Designing a minibinder against a bacterial DUF4326 protein

A tryptophan in a loop is the most distinctive residue of this site on a bacterial DUF4326 domain-containing protein. Beside it lie an aspartate and a proline, followed by a helix bearing an arginine and several hydrophobic side chains.

Target sequence: MPQRIQRKRTAGWRMPEGAVYVGRPSVYGNPFRAGVDYCWPTIRCGTTPQEVVAAFRNWIGQDTLDPWVCDRGLIVAHVKLKAALDRGDLRGRDLCCWCPLDQPCHADVLLRIANEGDQS

Starting binder, 89 residues: DEDMYHLRQYYRSAKQMLRDLKKIYRKVKSKKIKRLIKKVMKKLRKLLKIIRRALKKGKVTEREAERIFRLLKKIKKMYIRVLKLVQSQ

Nothing here is measured in a lab; structures and outcomes alike are computed. At the start, all three binder helices meet the target's Trp68, while helix 1 also reaches its Arg72 and helix 3 extends to its Val79 and Lys80.

Each candidate is compared with the working design, the best so far, and its edits are kept only if it improves on it. Edited residues always belong to the binder, and the residues they touch to the target.

1. Q: Tyr10, Ser13 (helix 1) and Leu47 (helix 2) lie against target Trp68, while Leu83 (helix 3) grazes target Ile75 and Val79. After Y10G, S13K, L47I and L83F, is predicted binding up, down or flat? A: Down. The complex cannot be modelled reliably. Glycine removes a ring from beside the tryptophan and tends to loosen helices, which may contribute.

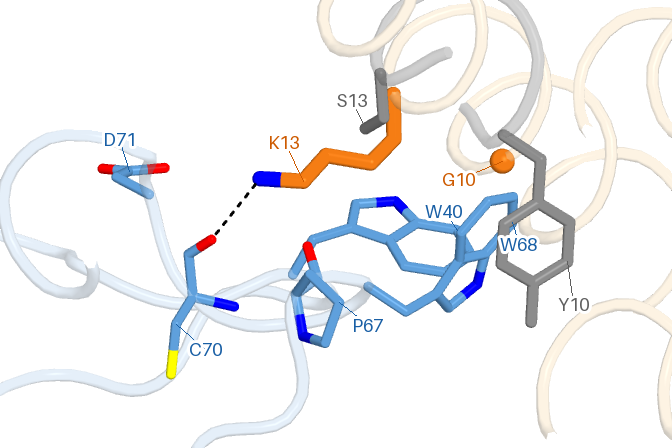
S13K and Y10G near target Pro67, Trp68 and Asp71, with old side chains gray, new ones orange and target residues blue. Throughout, dashed lines are the polar contacts of just the one model drawn; the text follows the consensus of the predictions, so the two can differ.

2. Q: Ala14 touches target Trp68, Gln16 brushes Arg72, Asp20 forms a salt bridge with that arginine, and Lys76 rests on Asp66 and Pro67. Which way does predicted binding move with A14V, Q16E, D20W and K76L? A: Sharply downward, with no trustworthy placement. A neutral tryptophan cannot maintain the salt bridge, one possible cause among several.

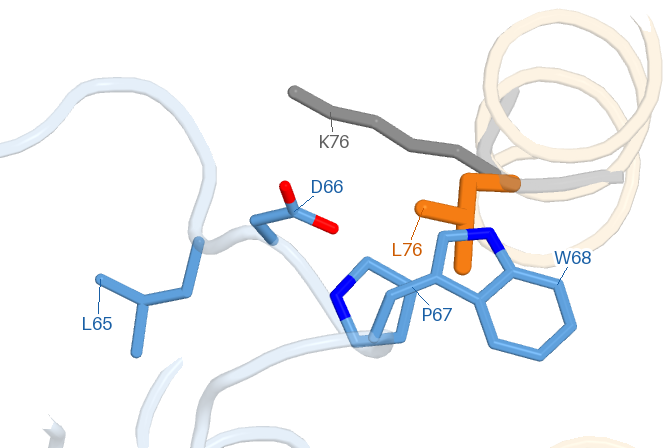
K76L laid onto the earlier design's pose, near target Asp66, Pro67 and Trp68.

3. Q: Asp20 pairs with target Arg72, and binder Leu72, in helix 3, meets Trp68 through both packing and a backbone hydrogen bond. Is the target predicted to be bound less tightly after D20W and L72Y? A: Yes, much less tightly. The docking becomes uncertain. Lost charge pairing or crowding of the tryptophan could each be responsible.

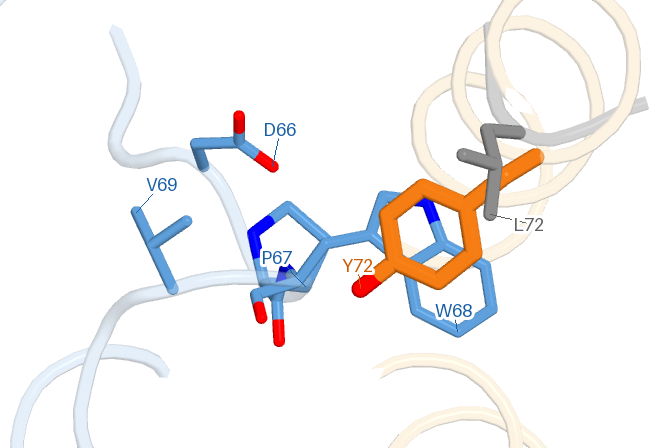
L72Y laid onto the earlier design's pose, near target Pro67, Trp68 and Val69.

4. Q: Along helix 3, Leu72 touches target Trp68, Lys76 meets Asp66 and Pro67, Leu83 skims Ile75 and Val79, and Gln87 rests on Val79 and Lys80. Imagine a version with L72K, K76E, L83F and Q87A: how would its predicted affinity compare? A: It is lower. Binder Lys72 retains the hydrogen bond and packing, and Phe83 reaches target Arg72, Ile75 and Val76. However, Glu76 brings negative charge close to target Asp66, and Ala87 scarcely reaches its partners. Repulsion and lost packing plausibly outweigh any gain.

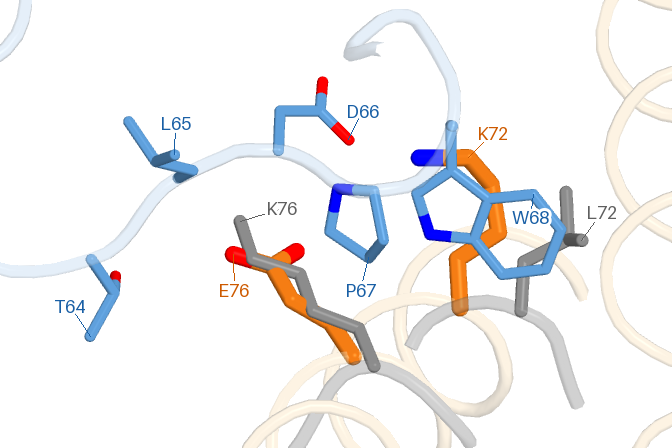
K76E and L72K beside target Asp66, Pro67 and Trp68.

5. Q: Lys76 lies against target Asp66 and Pro67, and Gln87 against Val79 and Lys80. Is the K76A, Q87V variant predicted to bind more tightly? A: Yes, and it becomes the working design. Ala76 keeps the Pro67 contact but leaves Asp66, while Val87 keeps both partners. A small residue may sit more easily against the loop, and valine may better suit the target's valine and the carbon stem of its lysine. Neither edit is tested alone.

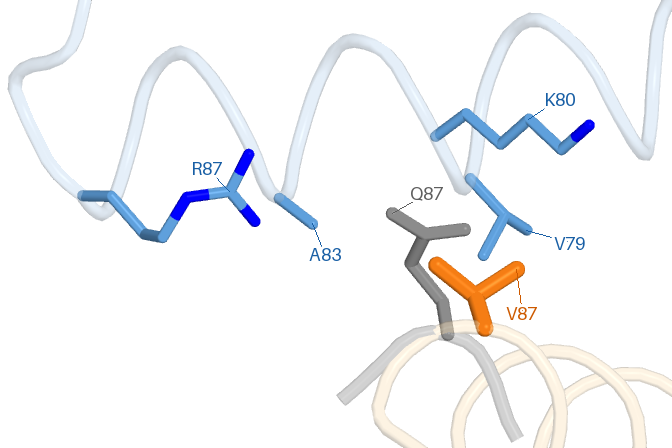
Q87V beside target Val79, Lys80 and Ala83.

6. Q: Ser13 touches target Trp68, Met17 covers Pro67 and Trp68, Asp20 pairs with Arg72, and Leu83 now sits against Val79. After S13D, M17E, D20E and L83V, is computed binding up, down or flat? A: Far down, and no dependable complex emerges. Carboxylates at 13 and 17 would be costly to bury against the loop's rings, a likely part of the problem.

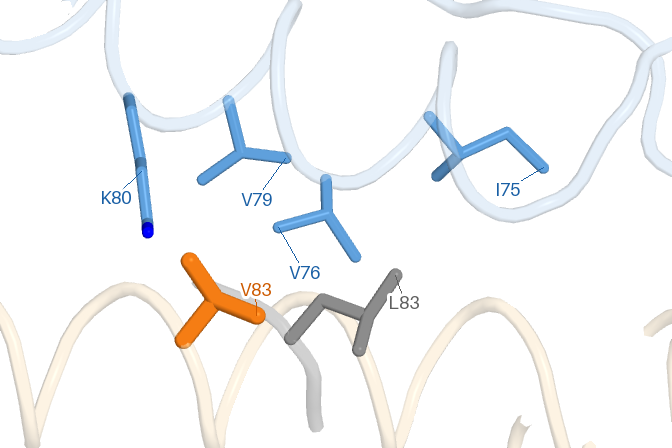
L83V near target Ile75, Val76 and Val79.

7. Q: Asp20 bridges to target Arg72, Ala76 touches Pro67, Lys84 brushes Thr64 and Val79, and Val87 meets Val79 and Lys80. Where does predicted binding go with D20W, A76I, K84Q and V87M? A: Steeply downward. The binder's position is unresolved. The salt bridge is again impossible, and a branched isoleucine may crowd the proline.

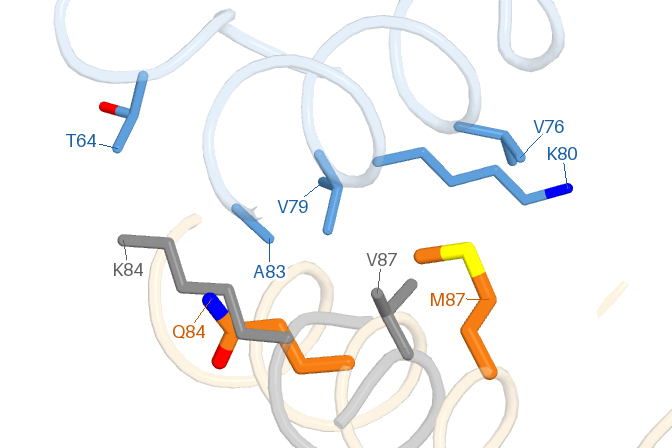
V87M and K84Q near target Thr64, Val79 and Lys80.

8. Q: Tyr10 leans on target Trp68, and Ala76 on Pro67. Is the target expected to be bound less tightly after Y10W and A76Y? A: Yes, by a wide margin, with no credible binding mode. Both edits add bulk, so there may be too little room around the loop.

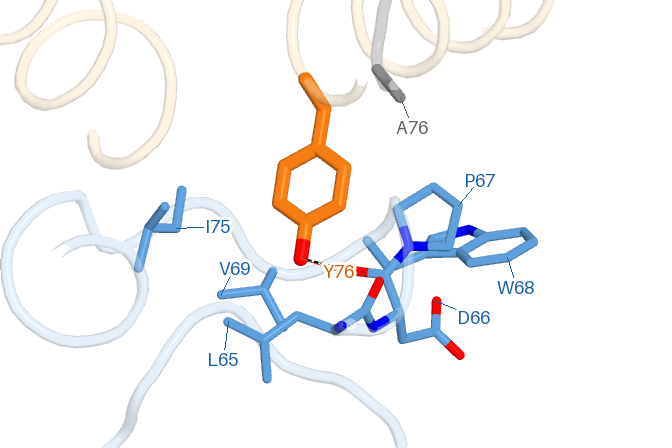
A76Y near target Asp66, Pro67 and Trp68.

9. Q: Binder Leu47 and Leu72 both flank target Trp68, the latter also with a backbone hydrogen bond. How would modelled affinity compare in a version with L47Y and L72I? A: It is lower. Both positions keep their contacts, and binder Ile80, Leu83 and Lys84 gain packing with target Pro67, Ile75 and Val79 respectively. The contacts do not explain the decline.

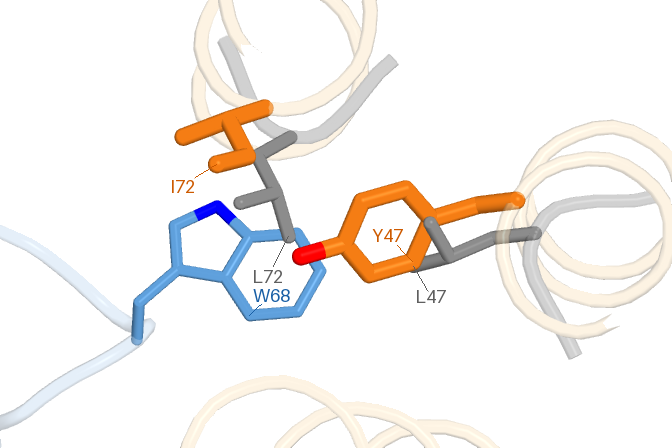
L72I and L47Y around target Trp68.

10. Q: Binder Leu72 adjoins target Trp68, and Ala76, one turn along, adjoins Pro67. Is the L72F, A76L variant predicted to bind more tightly? A: No, far more weakly. Its placement is doubtful. Both residues stay hydrophobic, so size or shape is the likelier difficulty.

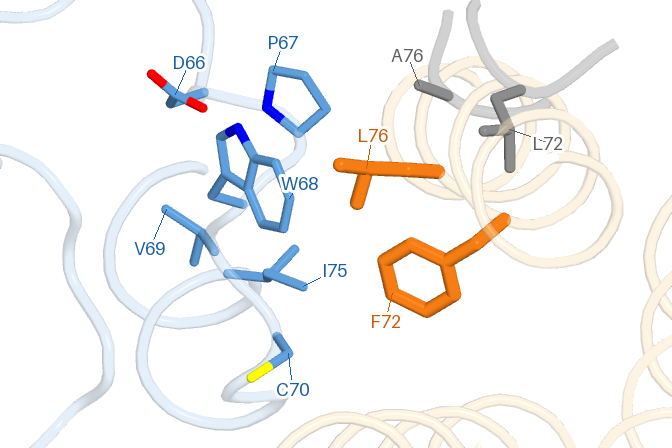
A76L and L72F near target Asp66, Pro67 and Trp68.

11. Q: Ala14 and binder Leu72 meet target Trp68 from helices 1 and 3. After A14F and L72Y, is predicted binding up, down or flat? A: Down heavily, without a reliable arrangement. The added rings may fill the space that the tryptophan needs.

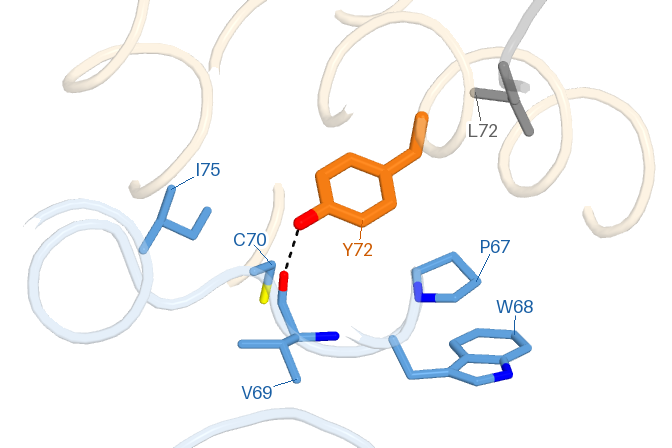
L72Y near target Pro67, Trp68 and Val69.

12. Q: Asp20 pairs with target Arg72, Leu44 (helix 2) and Leu72 now both touch Trp68, and Ile80 grazes Leu65, Pro67 and Ile75. Which way does computed binding move with D20E, L44I, L72W and I80F? A: Far downward, and the docking is unclear. Glutamate preserves the charge but lengthens its reach. Together with another aromatic at binder position 72, that could upset the fit.

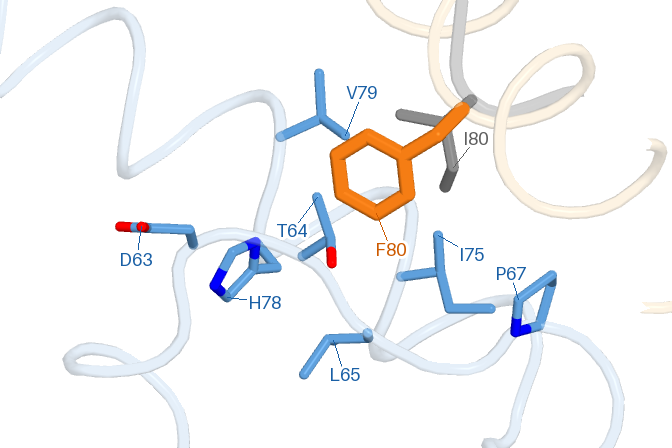
I80F near target Leu65, Pro67 and Ile75.

13. Q: In helix 3, Leu72 meets target Trp68, Ala76 and Tyr79 meet Pro67, and Leu83 meets Val79. Is the target predicted to be bound less tightly after L72P, A76R, Y79W and L83Q? A: Yes, much less. No convincing complex forms in the prediction. Proline may distort the helix just where its backbone bonds to the tryptophan, though the other edits could also hurt.

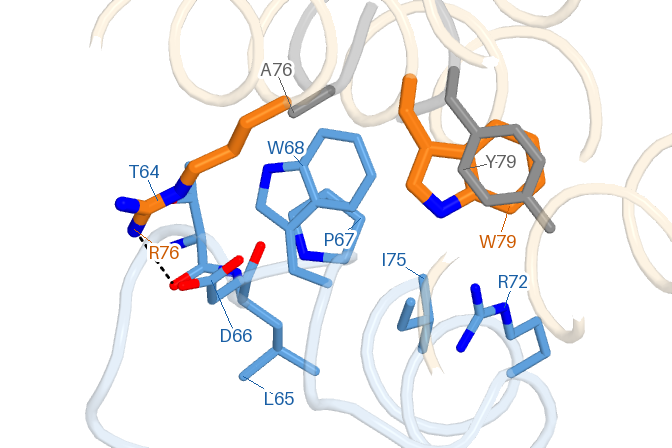
A76R and Y79W near target Asp66, Pro67 and Arg72.

14. Q: Asp20 bridges to target Arg72, binder Ile75 touches Trp68, Ile80 skims Leu65, Pro67 and Ile75, and Leu83 rests on Val79. How would expected affinity compare with D20W, I75V, I80F and L83Y? A: It is far lower, with the binder's placement in doubt. Every candidate containing D20W drops sharply, which suggests that the aspartate matters, although this edit never comes alone.

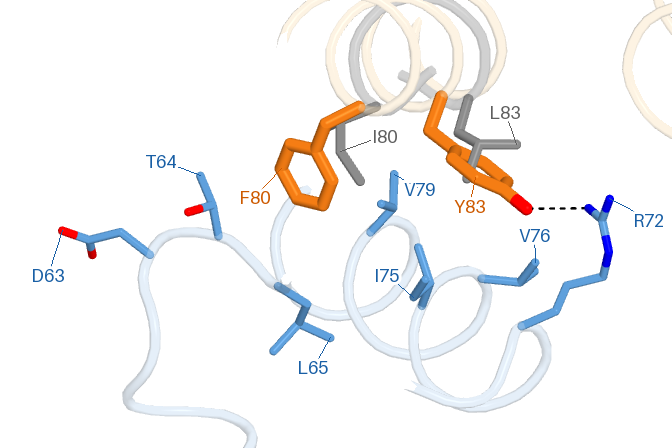
I80F and L83Y near target Leu65, Ile75 and Val79.

15. Q: Ala14 touches target Trp68, Asp20 pairs with Arg72, Leu83 meets Val79, and Val87 meets Val79 and Lys80. Is the A14E, D20E, L83E, V87A variant predicted to bind more tightly? A: No, it is much weaker and has no settled position. Glutamates at 14 and 83 put charge where nonpolar contacts were, which is probably unfavorable.

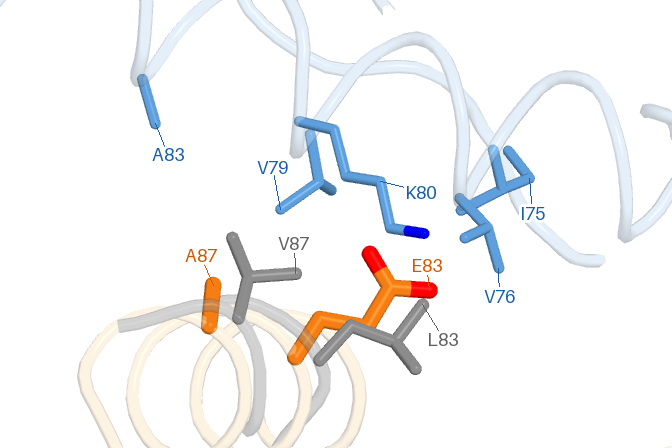
L83E and V87A laid onto the earlier design's pose, near target Val76, Val79 and Lys80.

16. Q: Ser13 and binder Leu72 both touch target Trp68, with Leu72 supplying the backbone hydrogen bond. After S13E and L72F, is modelled binding up, down or flat? A: Far down. The binder shifts, and positions 10, 13, 14 and 72 all leave the tryptophan. Phe72 meets target Cys70 instead. Glu13 hydrogen-bonds to the backbone of target Arg72 but sits near the like-charged Asp71. These new contacts apparently cannot replace the enclosure of Trp68.

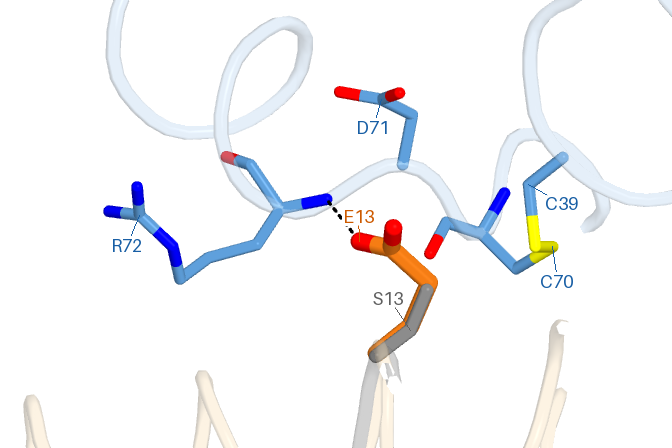
S13E near target Cys70, Asp71 and Arg72, with the old binder laid onto the new pose.

17. Q: Met17 covers target Pro67 and Trp68, while His6, Gln16 and Met78 have no steady target contact in the working design. Which way does predicted binding move with H6K, Q16E, M17F and M78N? A: Upward, and all these edits enter the working design. Glu16 forms a salt bridge with target Arg72. Phe17 keeps the methionine's partners and adds that arginine, and binder Ile80 gains contact with Pro67. Lys6 and Asn78 still make no steady contact. The charge pair and the ring are the likeliest contributors, but neither is isolated, and Q16E is also in the much weaker candidate 2.

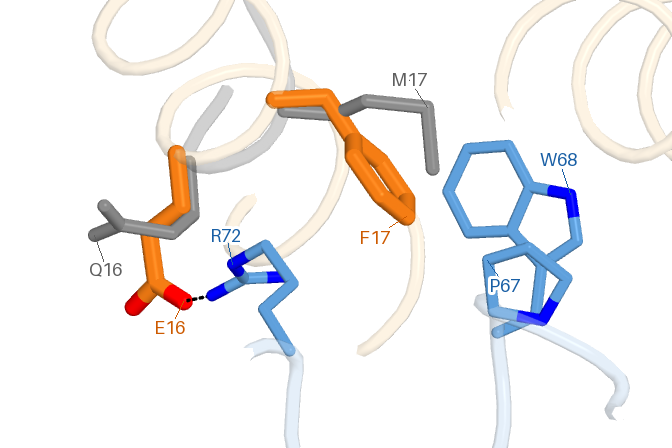
M17F and Q16E beside target Pro67, Trp68 and Arg72.

18. Q: Tyr10, Leu72 and Ile75 of the binder surround target Trp68, and Phe17 spans Pro67, Trp68 and Arg72. Is the target predicted to be bound less tightly after Y10F, F17N, L72K and I75M? A: Yes, far less, and the complex is uncertain. L72K is compatible with docking in candidate 4, so the small, polar Asn17 is a more natural suspect, though unproven.

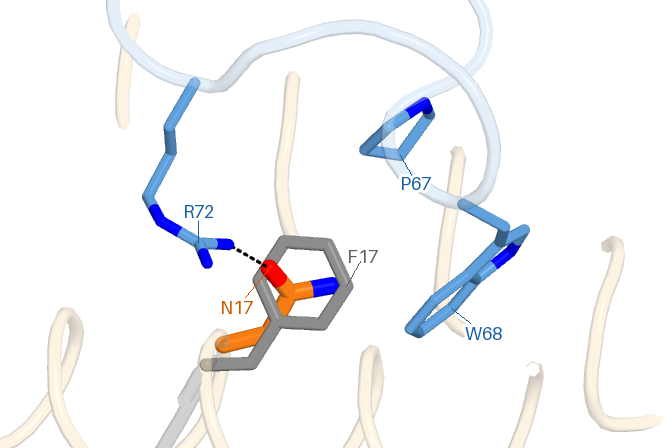
F17N near target Pro67, Trp68 and Arg72.

19. Q: Glu16 pairs with target Arg72, Phe17 spans Pro67, Trp68 and Arg72, and binder Leu44 and Ile75 touch Trp68. How would predicted affinity compare with E16A, F17M, L44F and I75T? A: It is lower. Ala16 touches the arginine without a salt bridge, and Met17 keeps the phenylalanine's partners. Phe44 and Thr75 only graze the tryptophan, although Ala76 now reaches it. The missing charge pair and looser enclosure probably account for the loss.

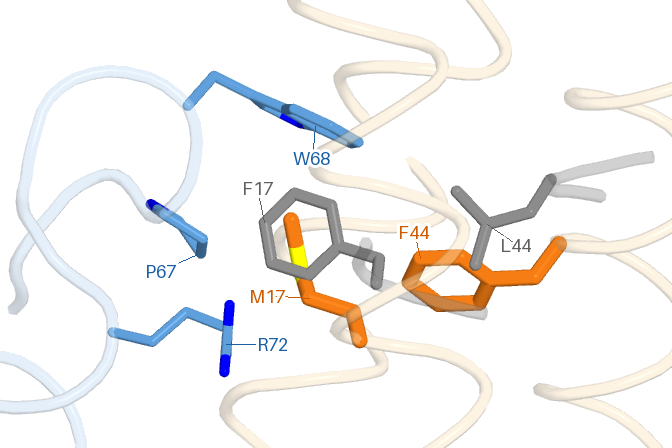
F17M and L44F near target Pro67, Trp68 and Arg72.

The best design is candidate 17, carrying H6K, Q16E, M17F, K76A, M78N and Q87V. It is predicted to bind far better than the start, and its interface is modelled with confidence.

Final sequence: DEDMYKLRQYYRSAKEFLRDLKKIYRKVKSKKIKRLIKKVMKKLRKLLKIIRRALKKGKVTEREAERIFRLLKKIAKNYIRVLKLVVSQ

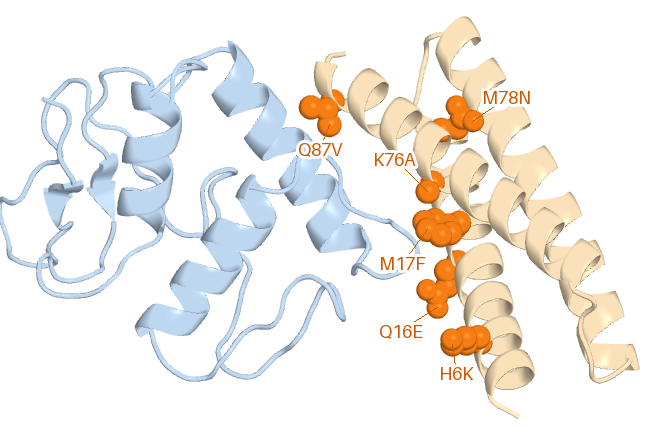
The final complex, with the target pale blue, the binder pale orange and side chains that differ from the start as orange spheres.

What does this target want from a binder? With the caution that the edits all come in groups, the predictions favor a snug, largely nonpolar pocket for its Trp68. Binder Tyr10, Phe17, Leu44, Leu47, Leu72 and Ile75 line it, with small residues at 13 and 14 and a backbone hydrogen bond from position 72.

Target Pro67 is best covered by a small Ala76 alongside binder Phe17, Tyr79 and Ile80. Target Arg72 favors acidic partners, Glu16 and Asp20. Further along, hydrophobic Leu83 and Val87 suit the target's Val76, Val79 and Lys80.

The predictions argue against aromatics or proline at binder position 72, large side chains or negative charge at 76, and replacing Asp20, even with glutamate. They also disfavor acids at 13, 14, 17 and 83. Added bulk and extra contacts do not by themselves improve predicted binding, so the safer course is to preserve the fit around the tryptophan and match the chemistry at its edges.